Designing a minibinder against a sulfur carrier protein

The starting design was a minibinder of 79 residues, modelled against a sulfur carrier protein.

Target sequence: MIQLIVNGEPQFVPSPDSGTDSGTTNDARLNIRQLLEHMGLQGKRIAVERNGEIVPRSQFDQPMLANGDKLEIVVAVGGG

Starting binder sequence: NESFLLADNYMSLWYLLRAEAIYKDGRRRIIEVPMQVPPDRGMKRARAKRFLERILFDDRNRYGDVKEVRILRMRRIPQ

Co-folded model of the target and the binder:
Amino acid sequence: MIQLIVNGEPQFVPSPDSGTDSGTTNDARLNIRQLLEHMGLQGKRIAVERNGEIVPRSQFDQPMLANGDKLEIVVAVGGG
Amino acid sequence: NESFLLADNYMSLWYLLRAEAIYKDGRRRIIEVPMQVPPDRGMKRARAKRFLERILFDDRNRYGDVKEVRILRMRRIPQ
Repeated sequence: MIQLIVNGEPQFVPSPDSGTDSGTTNDARLNIRQLLEHMGLQGKRIAVERNGEIVPRSQFDQPMLANGDKLEIVVAVGGG
Repeated sequence: NESFLLADNYMSLWYLLRAEAIYKDGRRRIIEVPMQVPPDRGMKRARAKRFLERILFDDRNRYGDVKEVRILRMRRIPQ
């Protein structure tokens, strides 16, 4: 489990490798795509800002989310 | 398997954005986009521009080759 601050609210999200028995930890941190799937937002038009920087969708697969990260998620609806 | 993270209403503020999309080939298009935002951040024009541009840039098959967006009007609407 890691704790994120999503849109000003604390959220506890399962890490993909949160229970590993290995002593040699790889970089298995949650990525933004996995977070959006847990939130049910994967089909929406979304922009994400992490710790003050907007993250392009090409980087959603980067395993970058850490405990205490602050995320702002914006959903555009309509117009299409 | 249920997630520990619920997709509840994280977004309680609506803005109606009126913007001009400027394409790389010089075409211009007026768009109006409802956008939901987190309640404790508010939405300033500079942030609205950045978010809307990112959404358009990320889906060029749908929106085309947009170079820039200019926010013409932002109106907060109750939900």

The binder laid its second strand alongside the target's C-terminal strand, with Pro34 and Gln36 forming backbone hydrogen bonds to target Val77 and Val75. Its helix covered the neighbouring surface, where Phe51 rested on target Ala47, Glu49, Ile54 and Val74, and Asp58 met target Arg57. Binder Arg47 and Arg50 formed salt bridges with target Glu49, and binder Arg41 with target Glu72.

All structures were predicted, and every outcome came from comparing computed interfaces, not from measurement. Each mutant was built on the best design so far, called the template, and mutations always refer to the binder.

1. The first mutant combined three loop mutations, Phe4Met, Tyr10Lys and Pro39Ala. Phe4 had no regular partner, Tyr10 packed against and hydrogen-bonded to target Gln11, and Pro39 grazed target Asn7. The mutant ranked better and became the template. None of the new residues held a lasting contact with the target, so the contacts did not explain the gain.

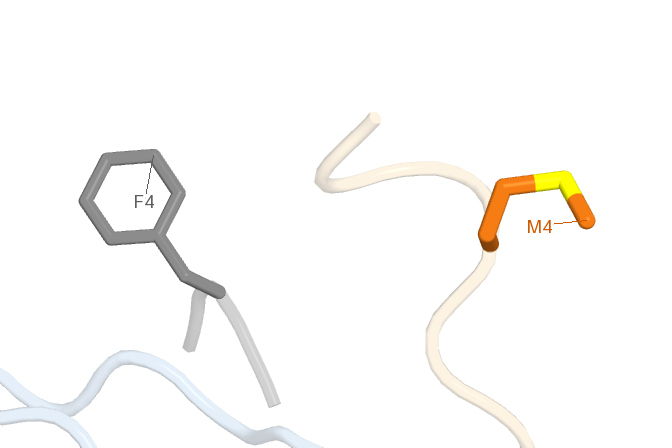
Phe4Met, with the old binder laid onto the new pose and no target residue near enough to draw; close-ups show old side chains in gray, new ones in orange and target residues in blue. Only one of the repeated predictions is pictured each time, with dashes for its possible hydrogen bonds; only those that persist from model to model count as bonds in the text.

2. Leu5Phe changed a loop residue with no settled contact, and Arg54Ser shortened a helix side chain that lay across target Ala47, Ile54 and Pro56. Predicted affinity was essentially unchanged, and the template stayed. Phe5 found no partner and Ser54 only brushed target Ala47 and Ile54, suggesting that the arginine's packing was dispensable.

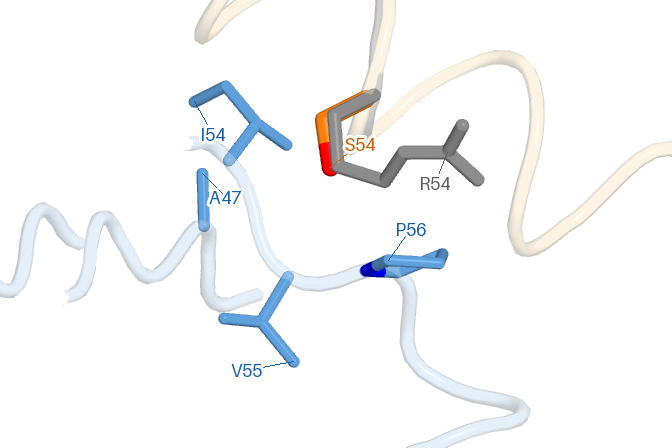
Arg54Ser beside target Ala47, Ile54, Val55 and Pro56.

3. Leu6His, Asp40Tyr and Ile55Leu came together. Leu6 had no consistent contact, Asp40 skimmed target Asn7 and Gly8, and Ile55 sat against target Ile46, Ala47 and Ala76. The mutant ranked level with the template and was not kept. Tyr40 packed against target Asn7, Gly8 and Glu72, hydrogen-bonding to the last, while Leu55 additionally reached target Arg45. That arginine exchanged its hydrogen bond with binder Tyr63 for a salt bridge with binder Asp59, so gains and losses may have cancelled.

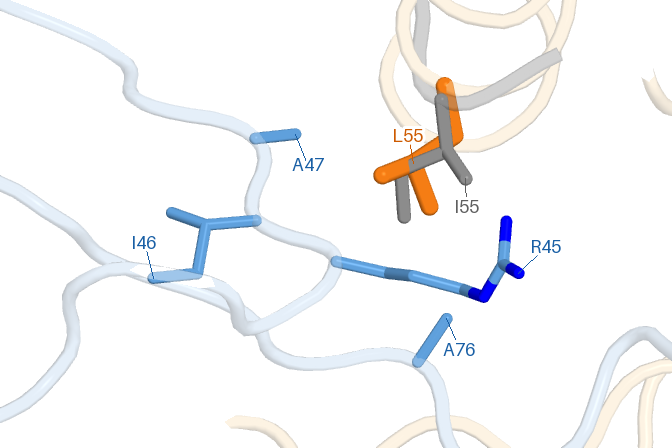
Ile55Leu among target Arg45, Ile46, Ala47 and Ala76.

4. Leu6Asp, Gln36Phe and Ile55Val altered, respectively, an unengaged loop residue, the strand residue paired with target Val75, and the helix contact with target Ile46, Ala47 and Ala76. The predicted loss was large. No reliable pose emerged, leaving no new contacts to read. The shorter valine may have underfilled its site, but either accompanying mutation could have been responsible.

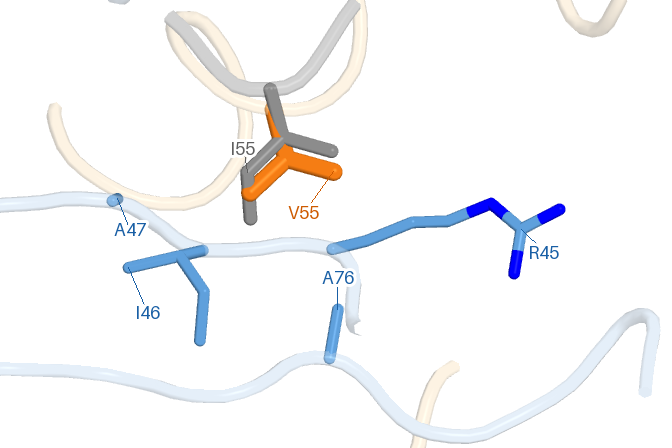
Ile55Val with target Arg45, Ile46, Ala47 and Ala76.

5. Arg54Gln and Asp58Glu lay one helical turn apart. Arg54 covered target Ala47, Ile54 and Pro56, while Asp58 leaned on target Arg57 and hydrogen-bonded to its backbone. The pair was expected to hurt binding. Gln54 lost the contact with target Ala47, and Glu58 kept the aspartate's contacts. Glutamate is one methylene longer, so it may have made the same bond with poorer geometry.

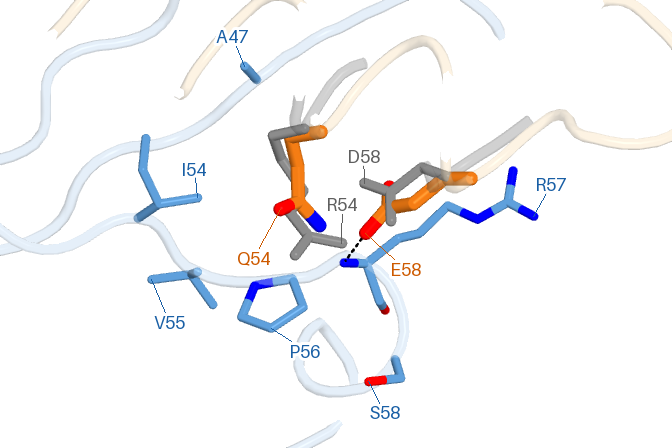
Arg54Gln and Asp58Glu near target Ala47, Ile54, Pro56 and Arg57.

6. Arg41His replaced a residue resting on target Glu72, and Asp58Trp replaced the one bonded to the backbone of target Arg57. This mutant ranked far worse and could not be placed on the target with confidence. Tryptophan's side chain cannot accept a hydrogen bond as a carboxylate does, and histidine is shorter than arginine and mostly neutral, so both were plausible causes.

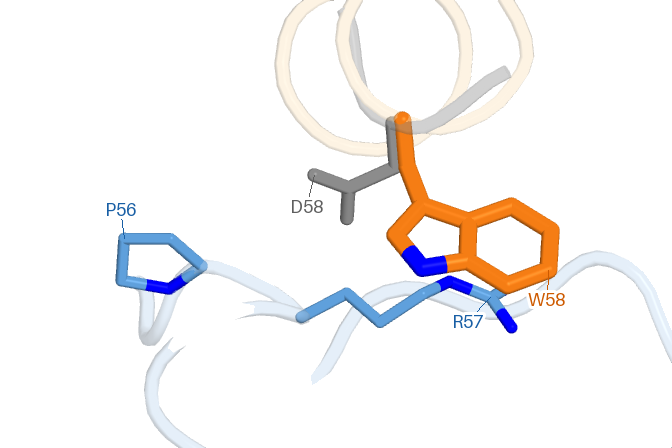
Asp58Trp by target Pro56 and Arg57, with the mutant laid onto the earlier design's pose.

7. Arg47Trp, at the salt bridge to target Glu49, was paired with Asp58Glu, at the contact with target Arg57. Together they were predicted to destabilize the complex severely, and the binding mode became uncertain. Trading a positive charge for a bulky ring beside an acidic patch probably added to any cost of Glu58.

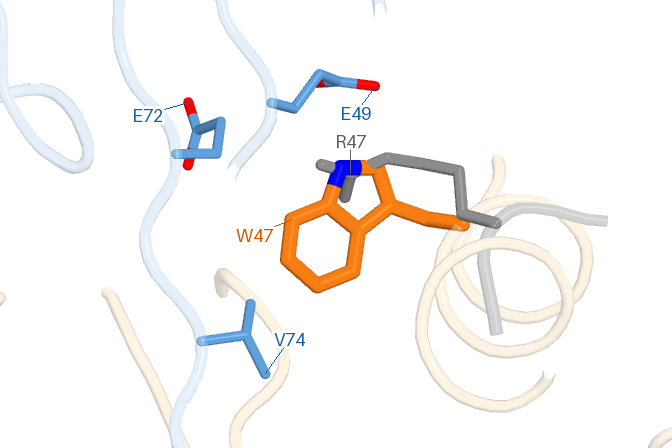
Arg47Trp with target Glu49, Glu72 and Val74.

8. Arg54Gln returned, now with Arg62Lys. Arg54 lay over target Ala47, Ile54 and Pro56, and Arg62 sat near the like charge of target Arg45. The predicted effect was neutral, and the template was retained. Gln54 again lost target Ala47. Lys62 packed against target Arg45 and hydrogen-bonded to the backbone of target Gly80, and the backbone of binder Asp58 gained a bond to target Arg57. This pointed to Asp58Glu as the liability in mutant 5, unless the lysine was masking a cost of Gln54.

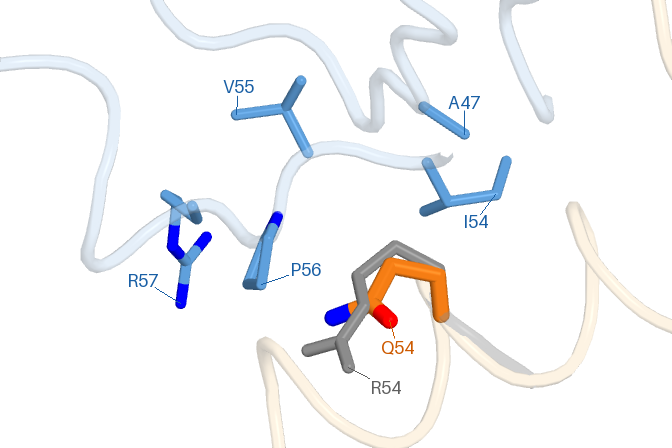
Arg54Gln facing target Ala47, Ile54, Val55, Pro56 and Arg57.

9. Pro34Glu changed the strand residue paired with target Val77, and Asp40His a loop residue in light contact with target Asn7 and Gly8. Predicted affinity was higher, and both were carried forward. Glu34 kept the backbone pairing, His40 settled against target Asn7 and Gly8 and hydrogen-bonded to target Glu72, and binder Asp58 added a backbone bond to target Arg57. Removing an acid near Glu72 may have helped, but Tyr40 had made similar contacts without a net gain, so ridding the strand of proline may also have mattered.

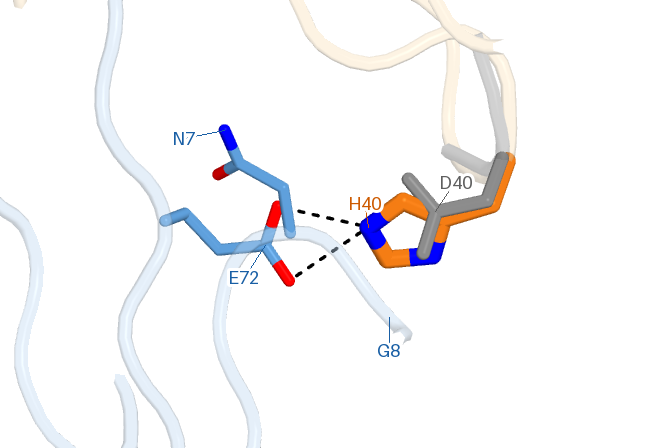
Asp40His beside target Asn7, Gly8 and Glu72.

10. Leu6Phe and Asp8Asn fell in the N-terminal loop. In this template Leu6 lay against target Ile73 and Val75, whereas Asp8 had no stable partner. The result was a predicted gain, and the mutant took over as template. Phe6 only grazed target Asn7, Ile73 and Val75, Asn8 remained unengaged, and binder Met11 reached target Glu9. The contacts offered little explanation, although less negative charge in the vicinity of Glu9 could have been favorable.

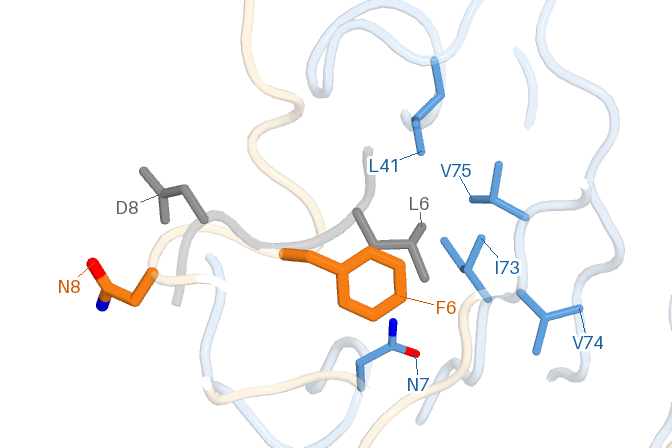
Leu6Phe and Asp8Asn with target Asn7, Leu41, Ile73, Val74 and Val75.

11. The next mutant carried Met4Ile, Glu32Gln and Arg54Ile. Met4 brushed target His38 and Met39, Glu32 shared a backbone hydrogen bond with target Gly80, and Arg54 covered target Ala47, Ile54 and Pro56. It ranked worse. The binder's new Ile54 preserved the arginine's contacts, but Ile4 skimmed only target Met39, and the backbone bond of Gln32 moved to target Gly79. The altered pairing at the target's tail was one possible cause.

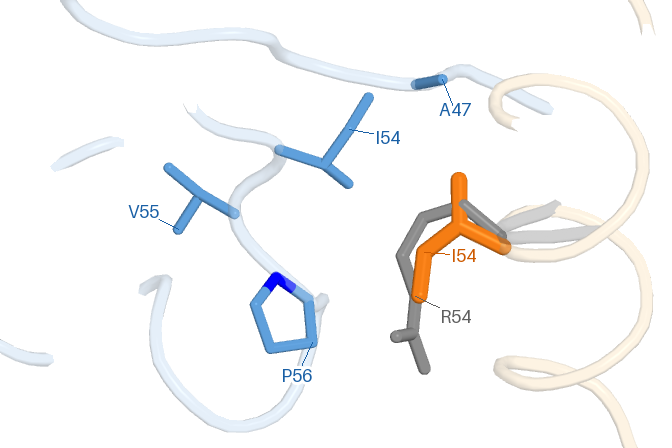
Arg54Ile against target Ala47, Ile54, Val55 and Pro56.

12. Ser3Val and Glu32Asn replaced a residue lightly touching target Met39 and Leu41 and the backbone partner of target Gly80. Predicted affinity was lower. Val3 lost its contacts and Asn32 paired with target Gly79, although binder Phe6 and Val33 gained packing against target Val75 and Ala76, respectively. The recurring shift suggested that glutamate helped to position the tail, even though its bond ran through the backbone.

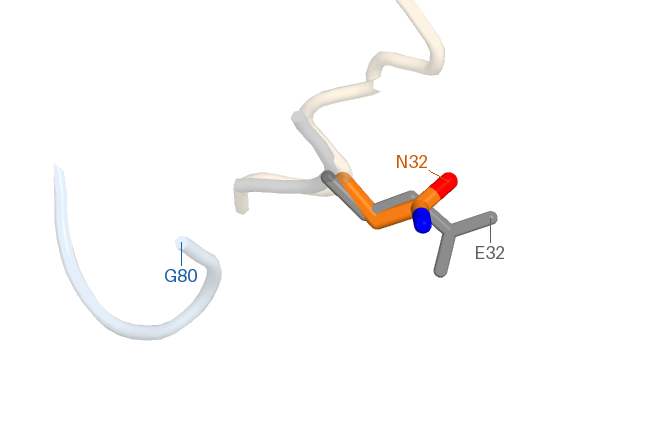
Glu32Asn next to target Gly80.

13. Phe6Asn and Phe51Asp exchanged two aromatic rings for polar groups. Phe6 made only glancing contacts, while Phe51 lay on target Ala47, Glu49, Ile54 and Val74. A large predicted loss followed. Neither new residue engaged the target, the pose shifted, and binder Val37, Pro38 and His40 lost packing. Most likely, aspartate was poorly suited to a largely nonpolar patch bordered by the negative charge of target Glu49.

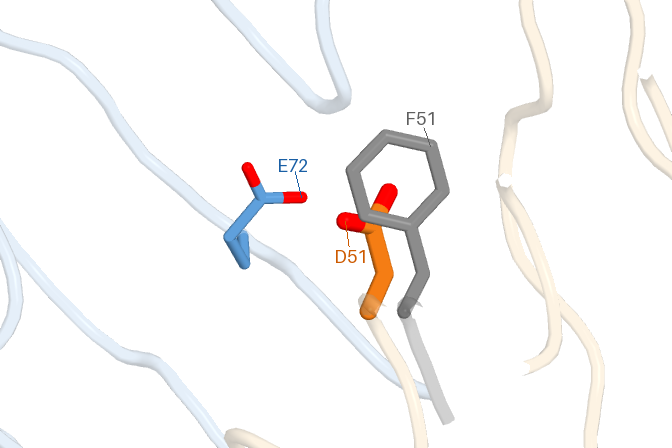
Phe51Asp with target Glu72, the old binder laid onto the new pose.

14. Gln36Tyr changed the backbone partner of target Val75, and Arg62Gln a residue now packed against target Arg45. The combination was predicted to destabilize the complex. Tyr36 kept the pairing and covered target Val75 and Val77, and binder Phe6 packed more fully. However, binder Trp14 lost target Val77, binder Arg54 lost target Ala47, and Gln62 hardly reached target Arg45. The tyrosine may simply have displaced an existing contact, and removing the like charge brought no net benefit.

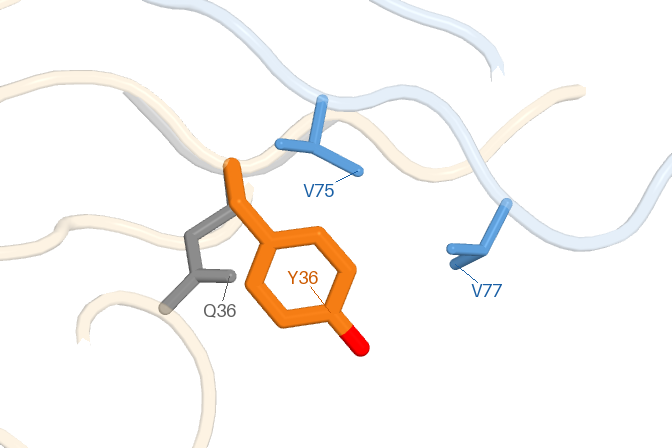
Gln36Tyr over target Val75 and Val77.

15. Pro38Arg, Phe51Met and Asp58Glu altered the contacts with target Asn7, the patch around target Ala47, and target Arg57, respectively. Predicted affinity was far lower. Met51 touched the same residues as the phenylalanine, and Arg38 formed a salt bridge with target Glu72. Yet Glu58 lacked the bond from its own backbone to target Arg57, binder Gln36 came unpaired from target Val75, and binder Val37 left target Val74. Loosened strand pairing probably outweighed the new salt bridge, though no single mutation could be blamed.

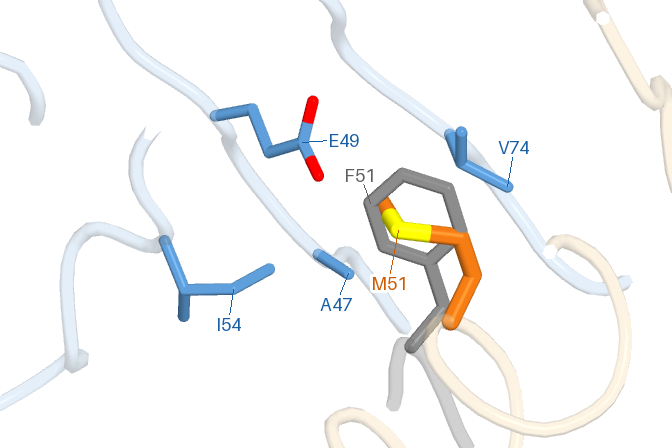
Phe51Met among target Ala47, Glu49, Ile54 and Val74.

16. Val37Glu and Tyr63Glu put acids where the binder had packed against target Val74 and hydrogen-bonded to target Arg45. They were expected to hurt binding badly. Glu37 scarcely met Val74, Glu63 had no lasting partner, and binder Arg54 and Arg62 lost some packing. New salt bridges from binder Asp59 to target Arg45 and Arg57 did not compensate, perhaps because a charge is costly to desolvate beside a valine.

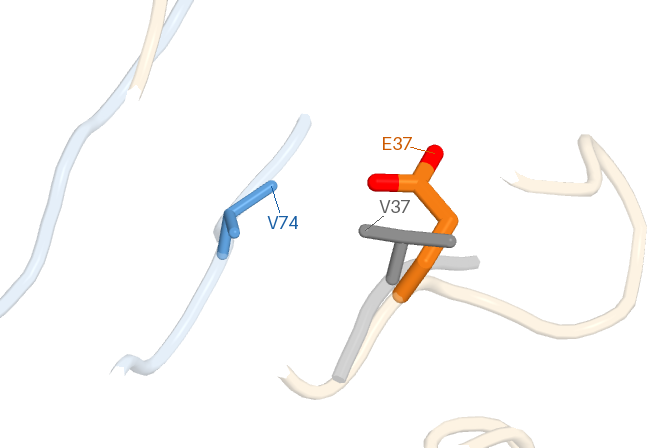
Val37Glu beside target Val74.

17. Ser3Val was tried again, with Glu32Tyr, at the faint contact with target Met39 and Leu41 and the backbone bond to target Gly80. The mutant ranked worse than the template. Val3 was disengaged, Tyr32 paired with target Gly79, and binder Val33 gained contact with target Ala76. Every replacement of Glu32 had thus shifted the bond and accompanied a predicted loss, though none was tested alone.

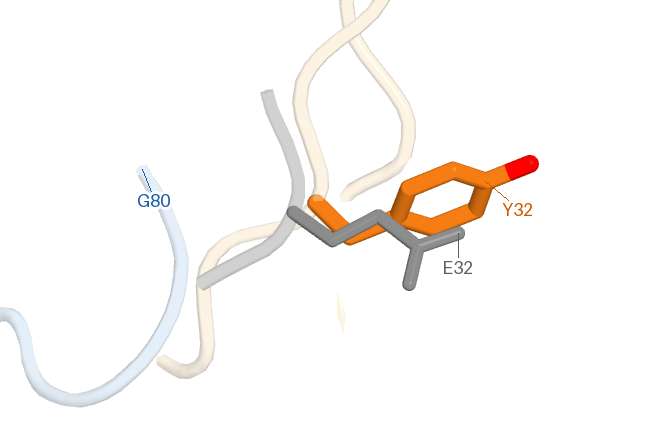
Glu32Tyr next to target Gly80.

18. Asn9Gly, Trp14Phe and Phe57Ile were made together. Of the old residues, only Trp14 consistently touched the target, at Val77. The set was predicted to stabilize the complex and became the template. Phe14 kept that contact, Gly9 and Ile57 made none, and binder Met11 left target Glu9. Binder Glu34 gained packing and a backbone hydrogen bond with target Gly78, so the smaller ring may have let the tail pair more closely.

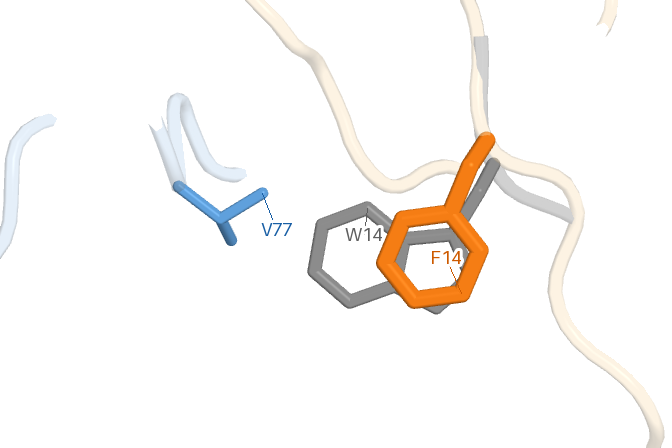
Trp14Phe against target Val77.

19. Arg54Glu, Ile55Leu and Asp59Tyr changed the helix and the following loop. Arg54 rested on target Ala47, Ile54 and Pro56, Ile55 on target Arg45, Ile46 and Ala47, and Asp59 grazed target Arg45 and Arg57. The mutant ranked far worse. Leu55 added target Ala76, and Tyr59 packed against both arginines and bonded to the backbone of target Lys44 and Ile46. However, Glu54 lost target Ala47 and binder Met35 lost target Val74. Since Leu55 and neutral residues at 54 had appeared tolerated, the new negative charge and the bulky tyrosine were the likelier causes.

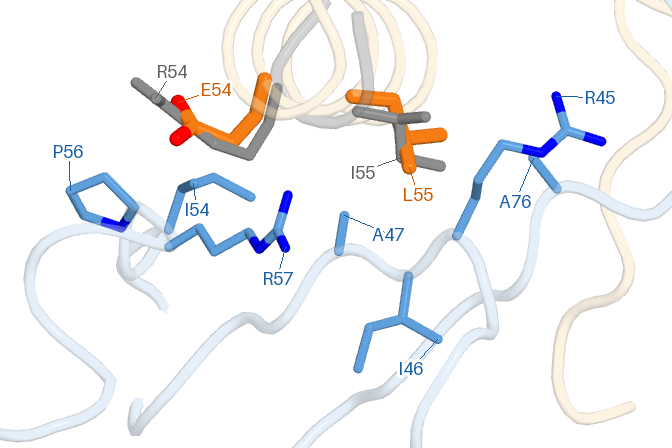
Ile55Leu and Arg54Glu with target Arg45, Ile46, Ala47, Ile54, Pro56, Arg57 and Ala76.

The best design was mutant 18, which ranked far better than the start. It carried Phe4Met, Leu6Phe, Asp8Asn, Asn9Gly, Tyr10Lys, Trp14Phe, Pro34Glu, Pro39Ala, Asp40His and Phe57Ile.

Final binder sequence: NESMLFANGKMSLFYLLRAEAIYKDGRRRIIEVEMQVPAHRGMKRARAKRFLERILIDDRNRYGDVKEVRILRMRRIPQ

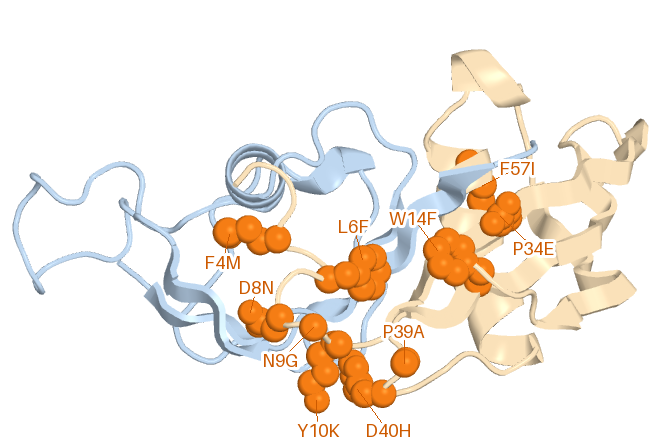
The whole final complex, with the target in pale blue, the binder in pale orange and side chains that differ from the start as orange spheres.

Its interface was predicted with confidence and included loop residues that had initially lacked partners. Binder Met4 lay on target His38 and Met39, and binder Leu5 on target Met39, Leu41 and Ile73. Target Glu9 took a hydrogen bond from binder Asn8 and a salt bridge from binder Lys10.

Overall, the predictions favored a binder strand paired with the target from Val75 to Gly80 through Glu32, Glu34 and Gln36. Around it they favored nonpolar side chains: Phe14 on target Val77, Met35 and Val37 on target Val74, and Phe51 and Ile55 around target Ala47. At the polar edges they favored Arg41, Arg47 and a hydrogen-bonding His40 facing target Glu49 and Glu72, a short aspartate at 58 against target Arg57, and Tyr63 by target Arg45. Binder position 54 appeared to tolerate neutral polar residues.

Because mutations always came in groups, the things to avoid remained inferences. The predictions disfavored acids at binder positions 37, 51 and 54, aromatic rings at 36, larger residues at 58, replacement of Glu32, and loss of the arginines facing the target's acidic patch. Added salt bridges did not rescue mutants that gave up strand pairing or packing on target Val74.